Side-chain substitutions in a nanobody designed against a cupin domain protein

The target was a cupin domain-containing protein from Sphingomonadaceae, and the sequence used may represent one domain of it. The binding site combined an exposed strand, whose backbone was available for hydrogen bonding, with a group of neighbouring loops.

Target sequence: MNRFLIAASLAAMAPAPAMAQDAPGAPGAYVTAGQIAAARARAVAGVRPGHGTSSQALMTYGPYTAKLEYHTGPNIANAHPGQAELFQALEGSGAMVTGGTIVRSGESSSIVGGTERRIAAGDVFIVPEGMPHWFPRVDGHLVMISVMLPAPAPITAITTK

Starting nanobody (VHH) sequence: DVQLVESGGGLVQAGGSLGLSCAASGTDSSKLFVGWYRQAPGKQREMVATSNPGGRTYYADSAKGRFTISRDNAKNTVYLQMNSLKPEDTAVYYCNYEPDDGDDPSDFYWGQGTQVTVSS

Structure prediction before any mutation:
């Protein structure tokens, strides 16, 4: 077999190694079911009175982060410019509000307006970058994995004027 | 400790412009989400604009096309340029800094506010 490729064909290249990490060939990041179960146990132990959410980090790999979120009451409303957020509900059910206007008062935060929908274990959904989102109610508890995804530059095609 | 100081508020006629600034000390604001909120009398404090550490922005519908948030990381300062002001923009304006993982409002930092009054 033969071979022989002359490197000439690689003329196309030159990656833009932006800050490429120095871990070539490193495996991806992995979180096992056992590690998720342990994170859930730590999140439960971390519940504080008056706080509707307790979270545990699952993965940080460059710009990608994943958390386990344990909800026992309303959380705070948030918006993440530049990041979309993917959720998978693992246990329980509750409500989610997206869009609208975030209001903050003292130690609370909510959305006025927006679209409410019910979520339940097994659901997967994504909140686009910048969009307000809020989990105002849970039915006992709600466990989710959330993943922050860097949104593409809004060159985009999407920001239009 | 962290301190946020807003400035640039004042009285302006409808159709006019104001630039607000928020100088931070005690933290490196370049790693935080920053935001501008406003509270008119009798209303809740509502988000006007926010920006992530990378400079991507989000605006409330009431602000789109008229207001611009920006940062100067070398000065640890954030700005809100407000154009085409209307009387309903009259409010106390607050800057705020939030950690990316801010699930707890006690991790938010707020300035003391600067009054903007838009006369008709």
């Amino acid at each position: 077999m033969n071979r022989f490729l002359i490197a000439a064909s690689l003329a196309a290249m030159a990656p833009a190694p932006a800050m490429a990490q120095d871990a070539p060939g490193a495996p991806g990041a992995y979180v096992t079911a056992g590690q998720i179960a342990a994170a859930r146990a730590r999140a439960v132990a971390g519940v504080r009175p008056g706080h509707g959410t307790s979270s545990q980090a699952l993965m940080t790999y460059g710009p990608y982060t994943a958390k386990l979120e344990y909800h026992t009451g309303p959380n705070i409303a948030n918006a993440h410019p530049g990041q979309a957020e993917l959720f998978q509900a693992l246990e329980g059910s509750g409500a989610m509000v997206t869009g609208g206007t975030i209001v903050r008062s003292g130690e609370s935060s909510s959305i006025v307006g927006g679209t409410e929908r019910r979520i339940a274990a097994g659901d997967v959904f994504i909140v686009p970058e910048g969009m307000p989102h809020w989990f105002p109610r849970v039915d006992g508890h709600l466990v989710m994995i959330s993943v922050m995804l860097p949104a593409p530059a809004p060159i985009t095609a999407i920001t239009t004027k | 400790d962290v301190q946020l100081v807003e400035s640039g508020g004042g009285l302006v006629q409808a159709g006019g412009s104001l630039g607000l600034s928020c100088a931070a000390s005690g933290t490196d604001s370049s790693k935080l989400f920053v935001g501008w909120y406003r509270q008119a009398p009798g209303k809740q404090r509502e988000m006007v604009a926010t920006s992530n550490p990378g400079g991507r922005t989000y605006y409330a519908d009431s602000a789109k096309g008229r207001f611009t948030i920006s940062r100067d990381n070398a000065k640890n300062t954030v700005y809100l340029q407000m154009n085409s002001l209307k009387p309903e923009d009259t409010a106390v304006y607050y800057c705020n800094y939030e950690p990316d993982d801010g699930d707890d409002p006690s991790d938010f930092y707020w300035g003391q506010g600067t009054q903007v009054t838009v006369s008709s």

Residues are numbered sequentially along each chain, without an antibody numbering scheme. All structures and outcomes were computed, and none was confirmed by experiment.

In the starting model, binder framework residues Arg45 and Met47 formed backbone hydrogen bonds with Arg104 and Ile102 of the target strand. The side chain of target Arg104 lay among binder Tyr37, Phe108 and Trp110 and made a salt bridge with binder Glu98, while CDR2 gathered around target Pro81. Each candidate was made from, and compared with, the best design so far, termed the reference.

The first candidate combined Arg56Asp in CDR2 with Phe108Tyr in CDR3. Binder Arg56 had rested on target Pro81, Gly82 and Ala153, paired with Glu129 and hydrogen-bonded to the Pro152 backbone; Phe108 had lain against target Arg104. Predicted binding was far weaker, and no reliable pose emerged. An aspartate might have been repelled by target Glu129, although the hydroxyl added at position 108 could also have contributed.

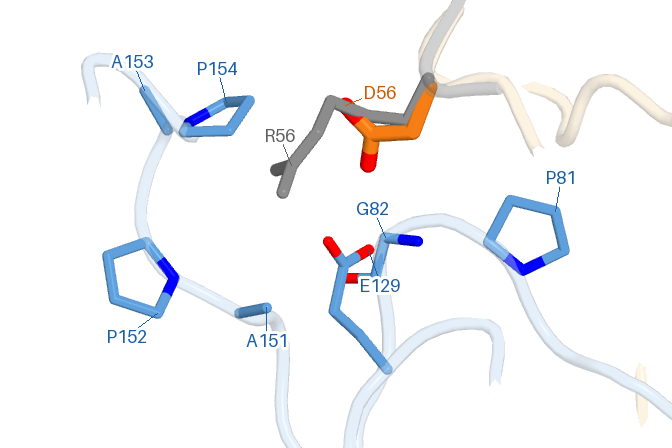
Arg56Asp is overlaid on the reference pose near target Pro81, Gly82 and Glu129, with the old side chain gray, the new one orange and target residues blue. These views use one predicted model apiece and draw its polar contacts as dashes; the description keeps to bonds found in a majority of the models.

Thr57Lys and Phe108Ile replaced a threonine that only grazed target Pro81 and the ring beside target Arg104. The pair was predicted to be severely damaging, leaving the binder's placement uncertain. A branched isoleucine lacks the flat face that an aromatic ring offers to arginine, a plausible cause that could not be separated from the new lysine charge.

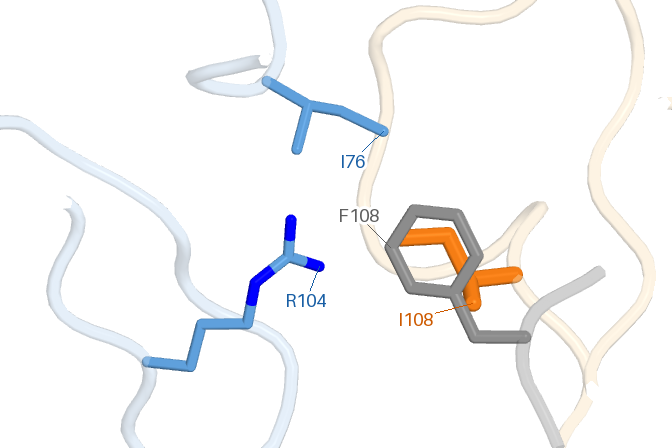
Phe108Ile is shown with target Ile76 and Arg104.

Tyr58Leu altered a CDR2 residue that had touched target Pro81, Gly130 and Pro132, while Phe108Trp enlarged the ring against target Arg104. This combination was predicted to be advantageous and became the reference. In a shifted pose, Leu58 met target Ala79, Pro81 and Gly130, and Trp108 reached target Ile76, Glu107 and Ser108 as well as Arg104. Binder Asp101 gained hydrogen bonds to target Asn78 and His80, whereas binder Phe33 and Thr50 left Pro81. The smaller leucine and broader indole may together have let the binder settle more favourably.

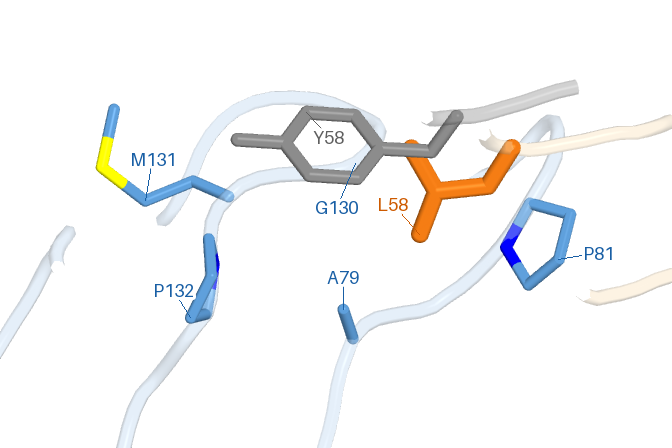
Tyr58Leu is shown with target Ala79, Pro81, Gly130 and Pro132.

Arg56His was then paired with Asp104Ile. In the new reference, binder Arg56 contacted target Pro81, Gly82 and Glu129, and binder Asp104 touched target Met1 and formed a salt bridge with Arg48. Predicted binding fell sharply, with no dependable arrangement of the complex. The simultaneous removal of charge pairs from CDR2 and CDR3 was a possible explanation.

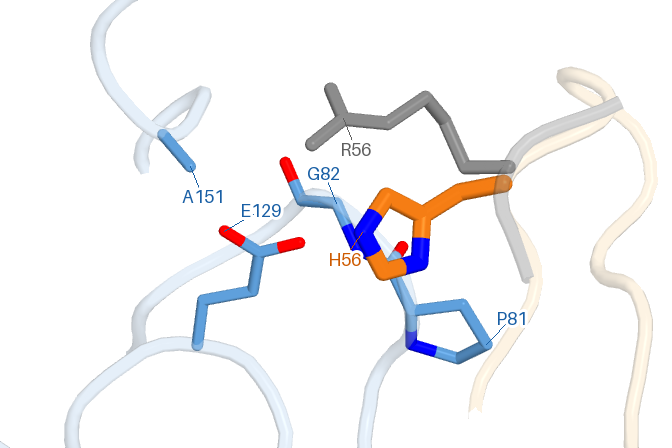
Arg56His is overlaid on the reference pose beside target Pro81, Gly82 and Glu129.

Glu98Arg and Asp101Asn changed the binder's salt-bridge partner for target Arg104 and its link to target Asn78 and His80. The substitutions were predicted to be highly damaging, and the binder could not be placed with confidence. Setting one arginine against another seemed the likelier cause, since asparagine retains the size of aspartate and can still form hydrogen bonds.

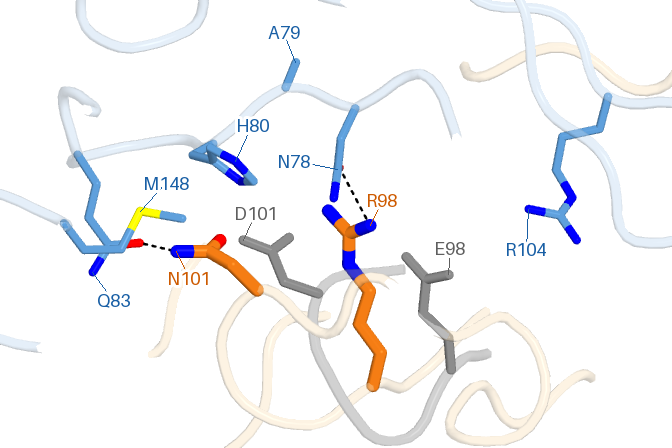
Asp101Asn and Glu98Arg are shown with target Asn78, His80 and Arg104.

The next candidate carried Arg56Asn, at the contact with target Pro81, Gly82 and Glu129, and Pro105Gly, where proline had rested against target Ile76 and Glu107. Its predicted binding was much weaker and its pose unresolved. Glycine removes the proline ring and frees the backbone, so CDR3 may have lost both contact surface and rigidity.

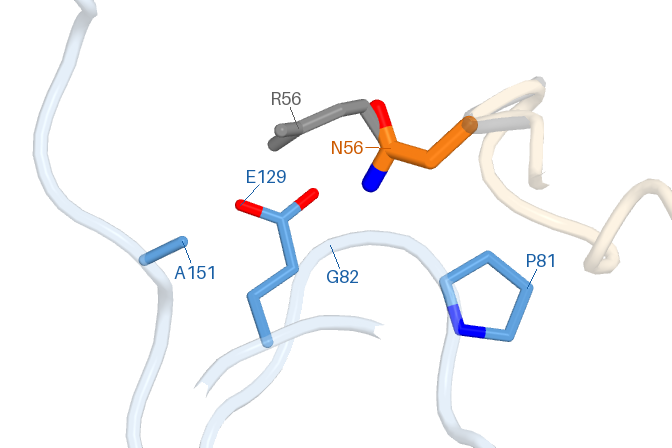
Arg56Asn is superimposed on the reference pose near target Pro81, Gly82 and Glu129.

Arg56Tyr and Pro105Tyr placed aromatic rings at those same contacts with the target. A large loss of binding was predicted. The binder adopted a different pose, with Tyr56 on target Gly62 and Pro63 and Tyr105 on target His51, suggesting that one or both rings were poorly accommodated at the original site.

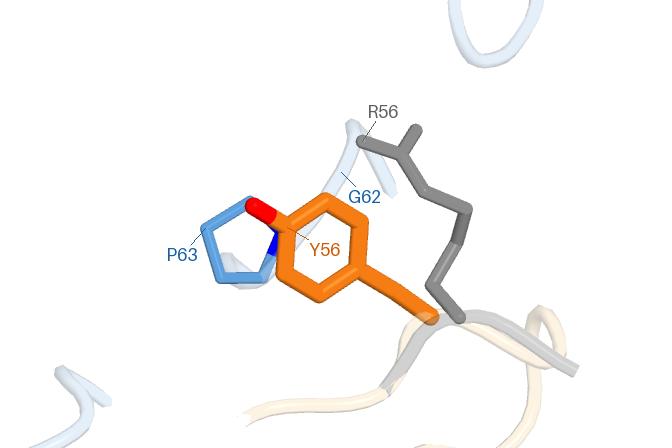
Arg56Tyr is shown near target Gly62 and Pro63, with the reference binder laid onto the candidate's pose.

Asp101Tyr replaced the residue bonded to target Asn78 and His80, and Trp108Val replaced the indole spanning target Ile76, Arg104, Glu107 and Ser108. Together they were predicted to be severely damaging, and no trustworthy pose was obtained. Valine probably could not cover the same surface, while tyrosine may have been too bulky for a close polar contact.

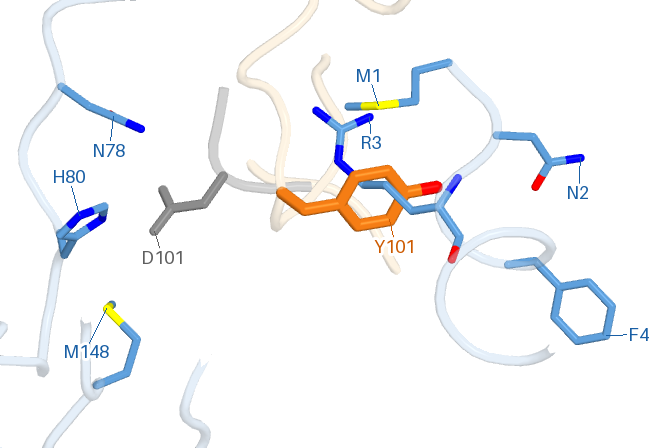
Asp101Tyr is overlaid on the reference pose with target Asn78, His80, Met148 and the amino-terminal residues.

Arg56Asn recurred alongside Trp108Glu, changing the binder's contacts around target Pro81 and Glu129 and around target Arg104, respectively. Predicted binding was far weaker, without a well-defined complex. Although glutamate might in principle pair with target Arg104, it would sacrifice the aromatic surface and bring negative charge close to target Glu107.

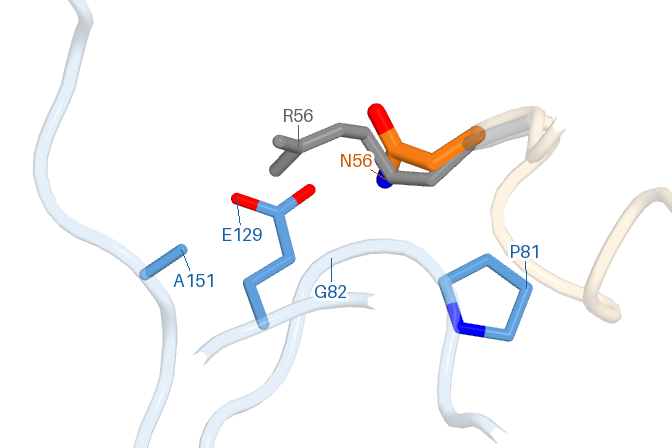
Arg56Asn is placed on the reference pose among target Pro81, Gly82, Glu129 and Ala151.

Arg56Thr shortened the side chain that met target Pro81, Gly82 and Glu129, and Asp107Glu lengthened one that only brushed target Met1. Predicted binding was stronger, and both substitutions passed into the reference. Thr56 touched only target Pro81, and binder Glu107 had no consistent target contact. Binder Asp101 kept its backbone hydrogen bond to target Asn78 but lost its other bonds to Asn78 and His80. These contacts did not explain the gain, but they indicated that the salt bridge to target Glu129 was dispensable.

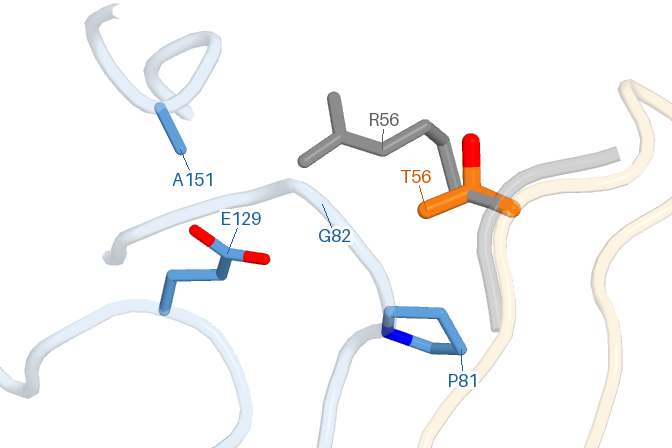
Arg56Thr is shown with target Pro81, Gly82 and Glu129.

Asp101Glu and Pro105Asn altered the CDR3 residues that bonded to target Asn78 and lay against target Ile76 and Glu107. The candidate was predicted to bind much more weakly and yielded no secure pose. Because the charge at position 101 was preserved, side-chain length or the loss of the proline seemed the more probable cause.

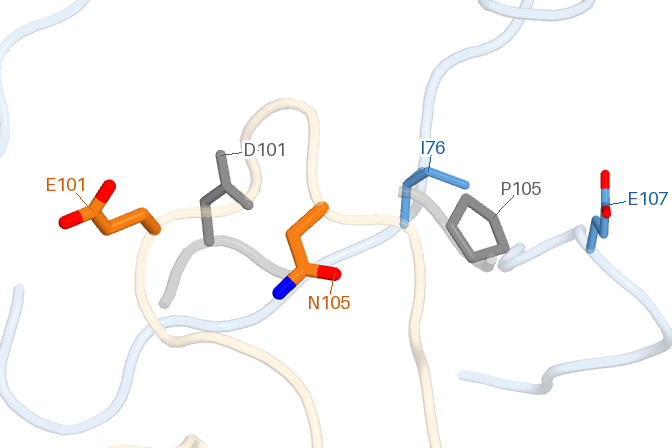
Asp101Glu and Pro105Asn are overlaid on the reference pose with target Ile76 and Glu107.

Leu58Tyr restored the original residue where leucine touched target Ala79, Pro81 and Gly130, while Trp108His changed the ring now resting on target Arg104 and Glu107. The pair was predicted to be strongly damaging, and its orientation remained uncertain. Tyrosine may have undone the earlier adjustment of the pose, and the smaller, more polar histidine may have been a poor partner for arginine.

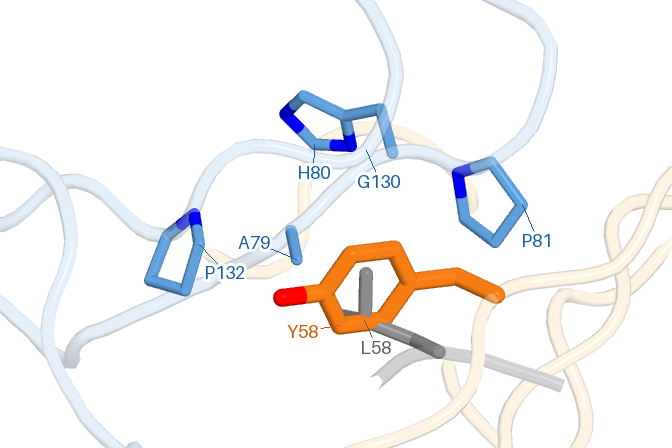
Leu58Tyr is shown with target Ala79, Pro81, Gly130 and Pro132.

Thr56Arg and Trp108Phe returned the starting residues to the contacts with target Pro81 and with target Arg104 and Glu107. The substitutions were predicted to be tolerated, with binding essentially unchanged, and the reference was retained. Arg56 reached target Pro81, Gly82, Ala153 and the Pro152 backbone, whereas Phe108 touched only Arg104. Binder Phe33 regained target Pro81, and binder Asp101 exchanged its bond to Asn78 for a salt bridge with target Lys67. Either both reversions were nearly neutral or their effects offset each other.

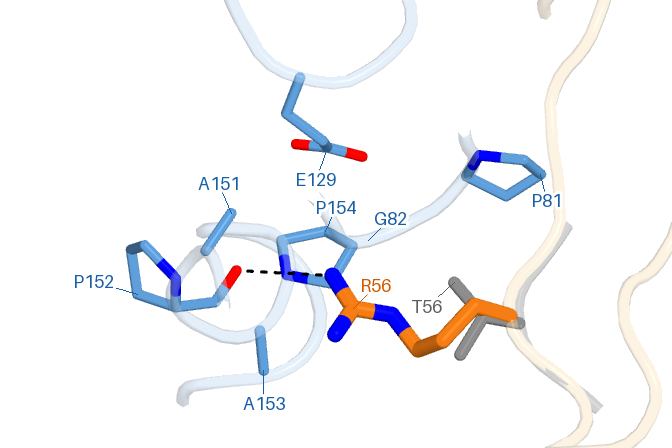
Thr56Arg is shown with target Pro81, Gly82, Pro152 and Ala153.

Leu58Ile moved the branch point of the side chain against target Ala79, Pro81 and Gly130, and Glu98Asp shortened the partner of target Arg104. Conservative as they were, the changes gave far weaker predicted binding and no reliable pose. Aspartate may have fallen short of the arginine, or isoleucine may have fitted the loop surface poorly.

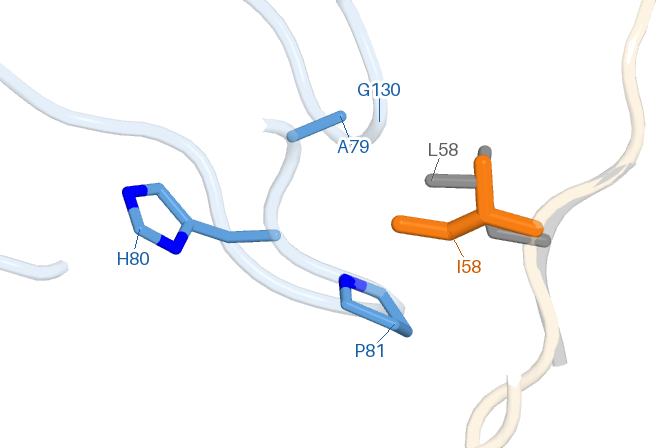
Leu58Ile is overlaid on the reference pose beside target Ala79, Pro81 and Gly130.

Leu58Phe introduced a ring at the same patch of the target, accompanied by Asp101Thr at the backbone hydrogen bond to target Asn78. This pairing was predicted to be very damaging, with no convincing placement of the binder. The ring may have crowded the patch, or the branched, uncharged threonine may have altered the conformation of CDR3.

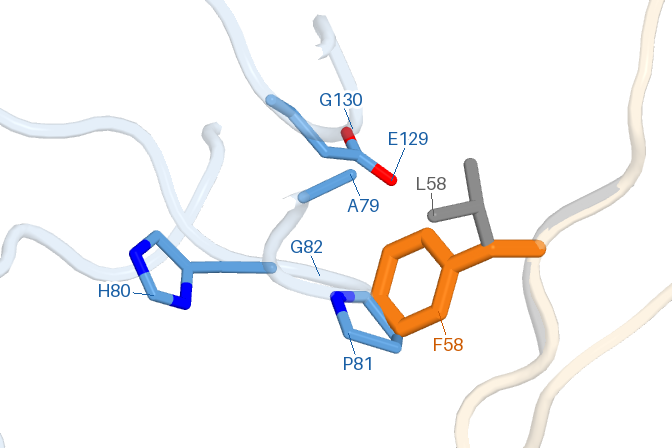
Leu58Phe is superimposed on the reference pose near target Ala79, Pro81 and Gly130.

Asn52Leu replaced a CDR2 residue that touched target Pro81 and hydrogen-bonded to its backbone, and Trp108Leu replaced the indole on target Arg104 and Glu107. Predicted binding weakened greatly, and the pose was indeterminate. Leucine provides neither a side-chain hydrogen bond nor an aromatic face, and either loss could have been responsible.

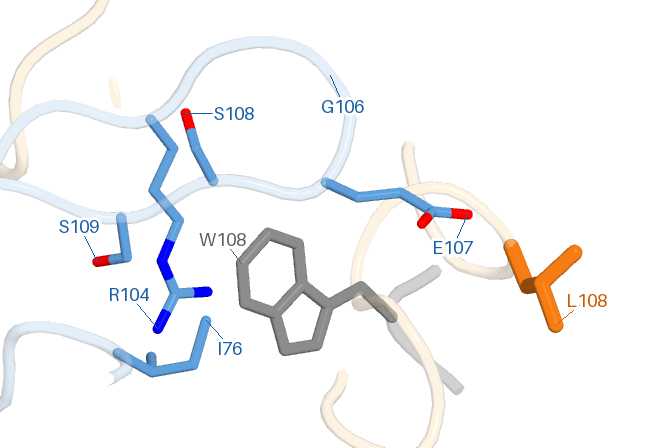
Trp108Leu is overlaid on the reference pose with target Ile76, Arg104, Glu107 and Ser108.

The best design therefore carried Arg56Thr, Tyr58Leu, Asp107Glu and Phe108Trp. Its predicted binding was far stronger than that of the starting nanobody, although its interface was modelled with only moderate confidence.

Final sequence: DVQLVESGGGLVQAGGSLGLSCAASGTDSSKLFVGWYRQAPGKQREMVATSNPGGTTLYADSAKGRFTISRDNAKNTVYLQMNSLKPEDTAVYYCNYEPDDGDDPSEWYWGQGTQVTVSS

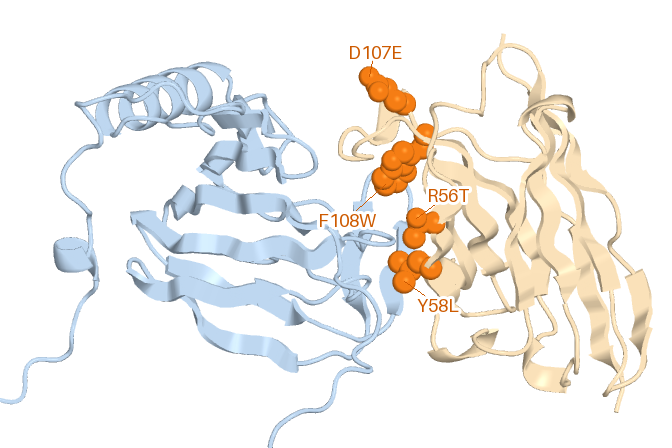
The whole final complex is shown with the target pale blue, the binder pale orange and the side chains that differ from the start as orange spheres.

Because substitutions always came in pairs, the preferences of individual positions remained inferences. The predictions favoured a binder that paired with the target strand through the backbones of Arg45 and Met47 and enclosed target Arg104 with Tyr37, Trp110, a glutamate at 98 and tryptophan or phenylalanine at 108. Around target Pro81, they favoured a hydrogen-bonding asparagine at binder position 52, leucine at 58 and either threonine or arginine at 56. In CDR3 they favoured keeping the short, acidic Asp101 and the rigid Pro105, while binder Glu107 was carried along without an evident interface role. They argued against combinations that reversed or shortened the acid at 98, replaced Asn52, Asp101, Asp104 or Pro105, exchanged Leu58 for isoleucine or an aromatic residue, or put an aliphatic, acidic or more polar side chain at 108.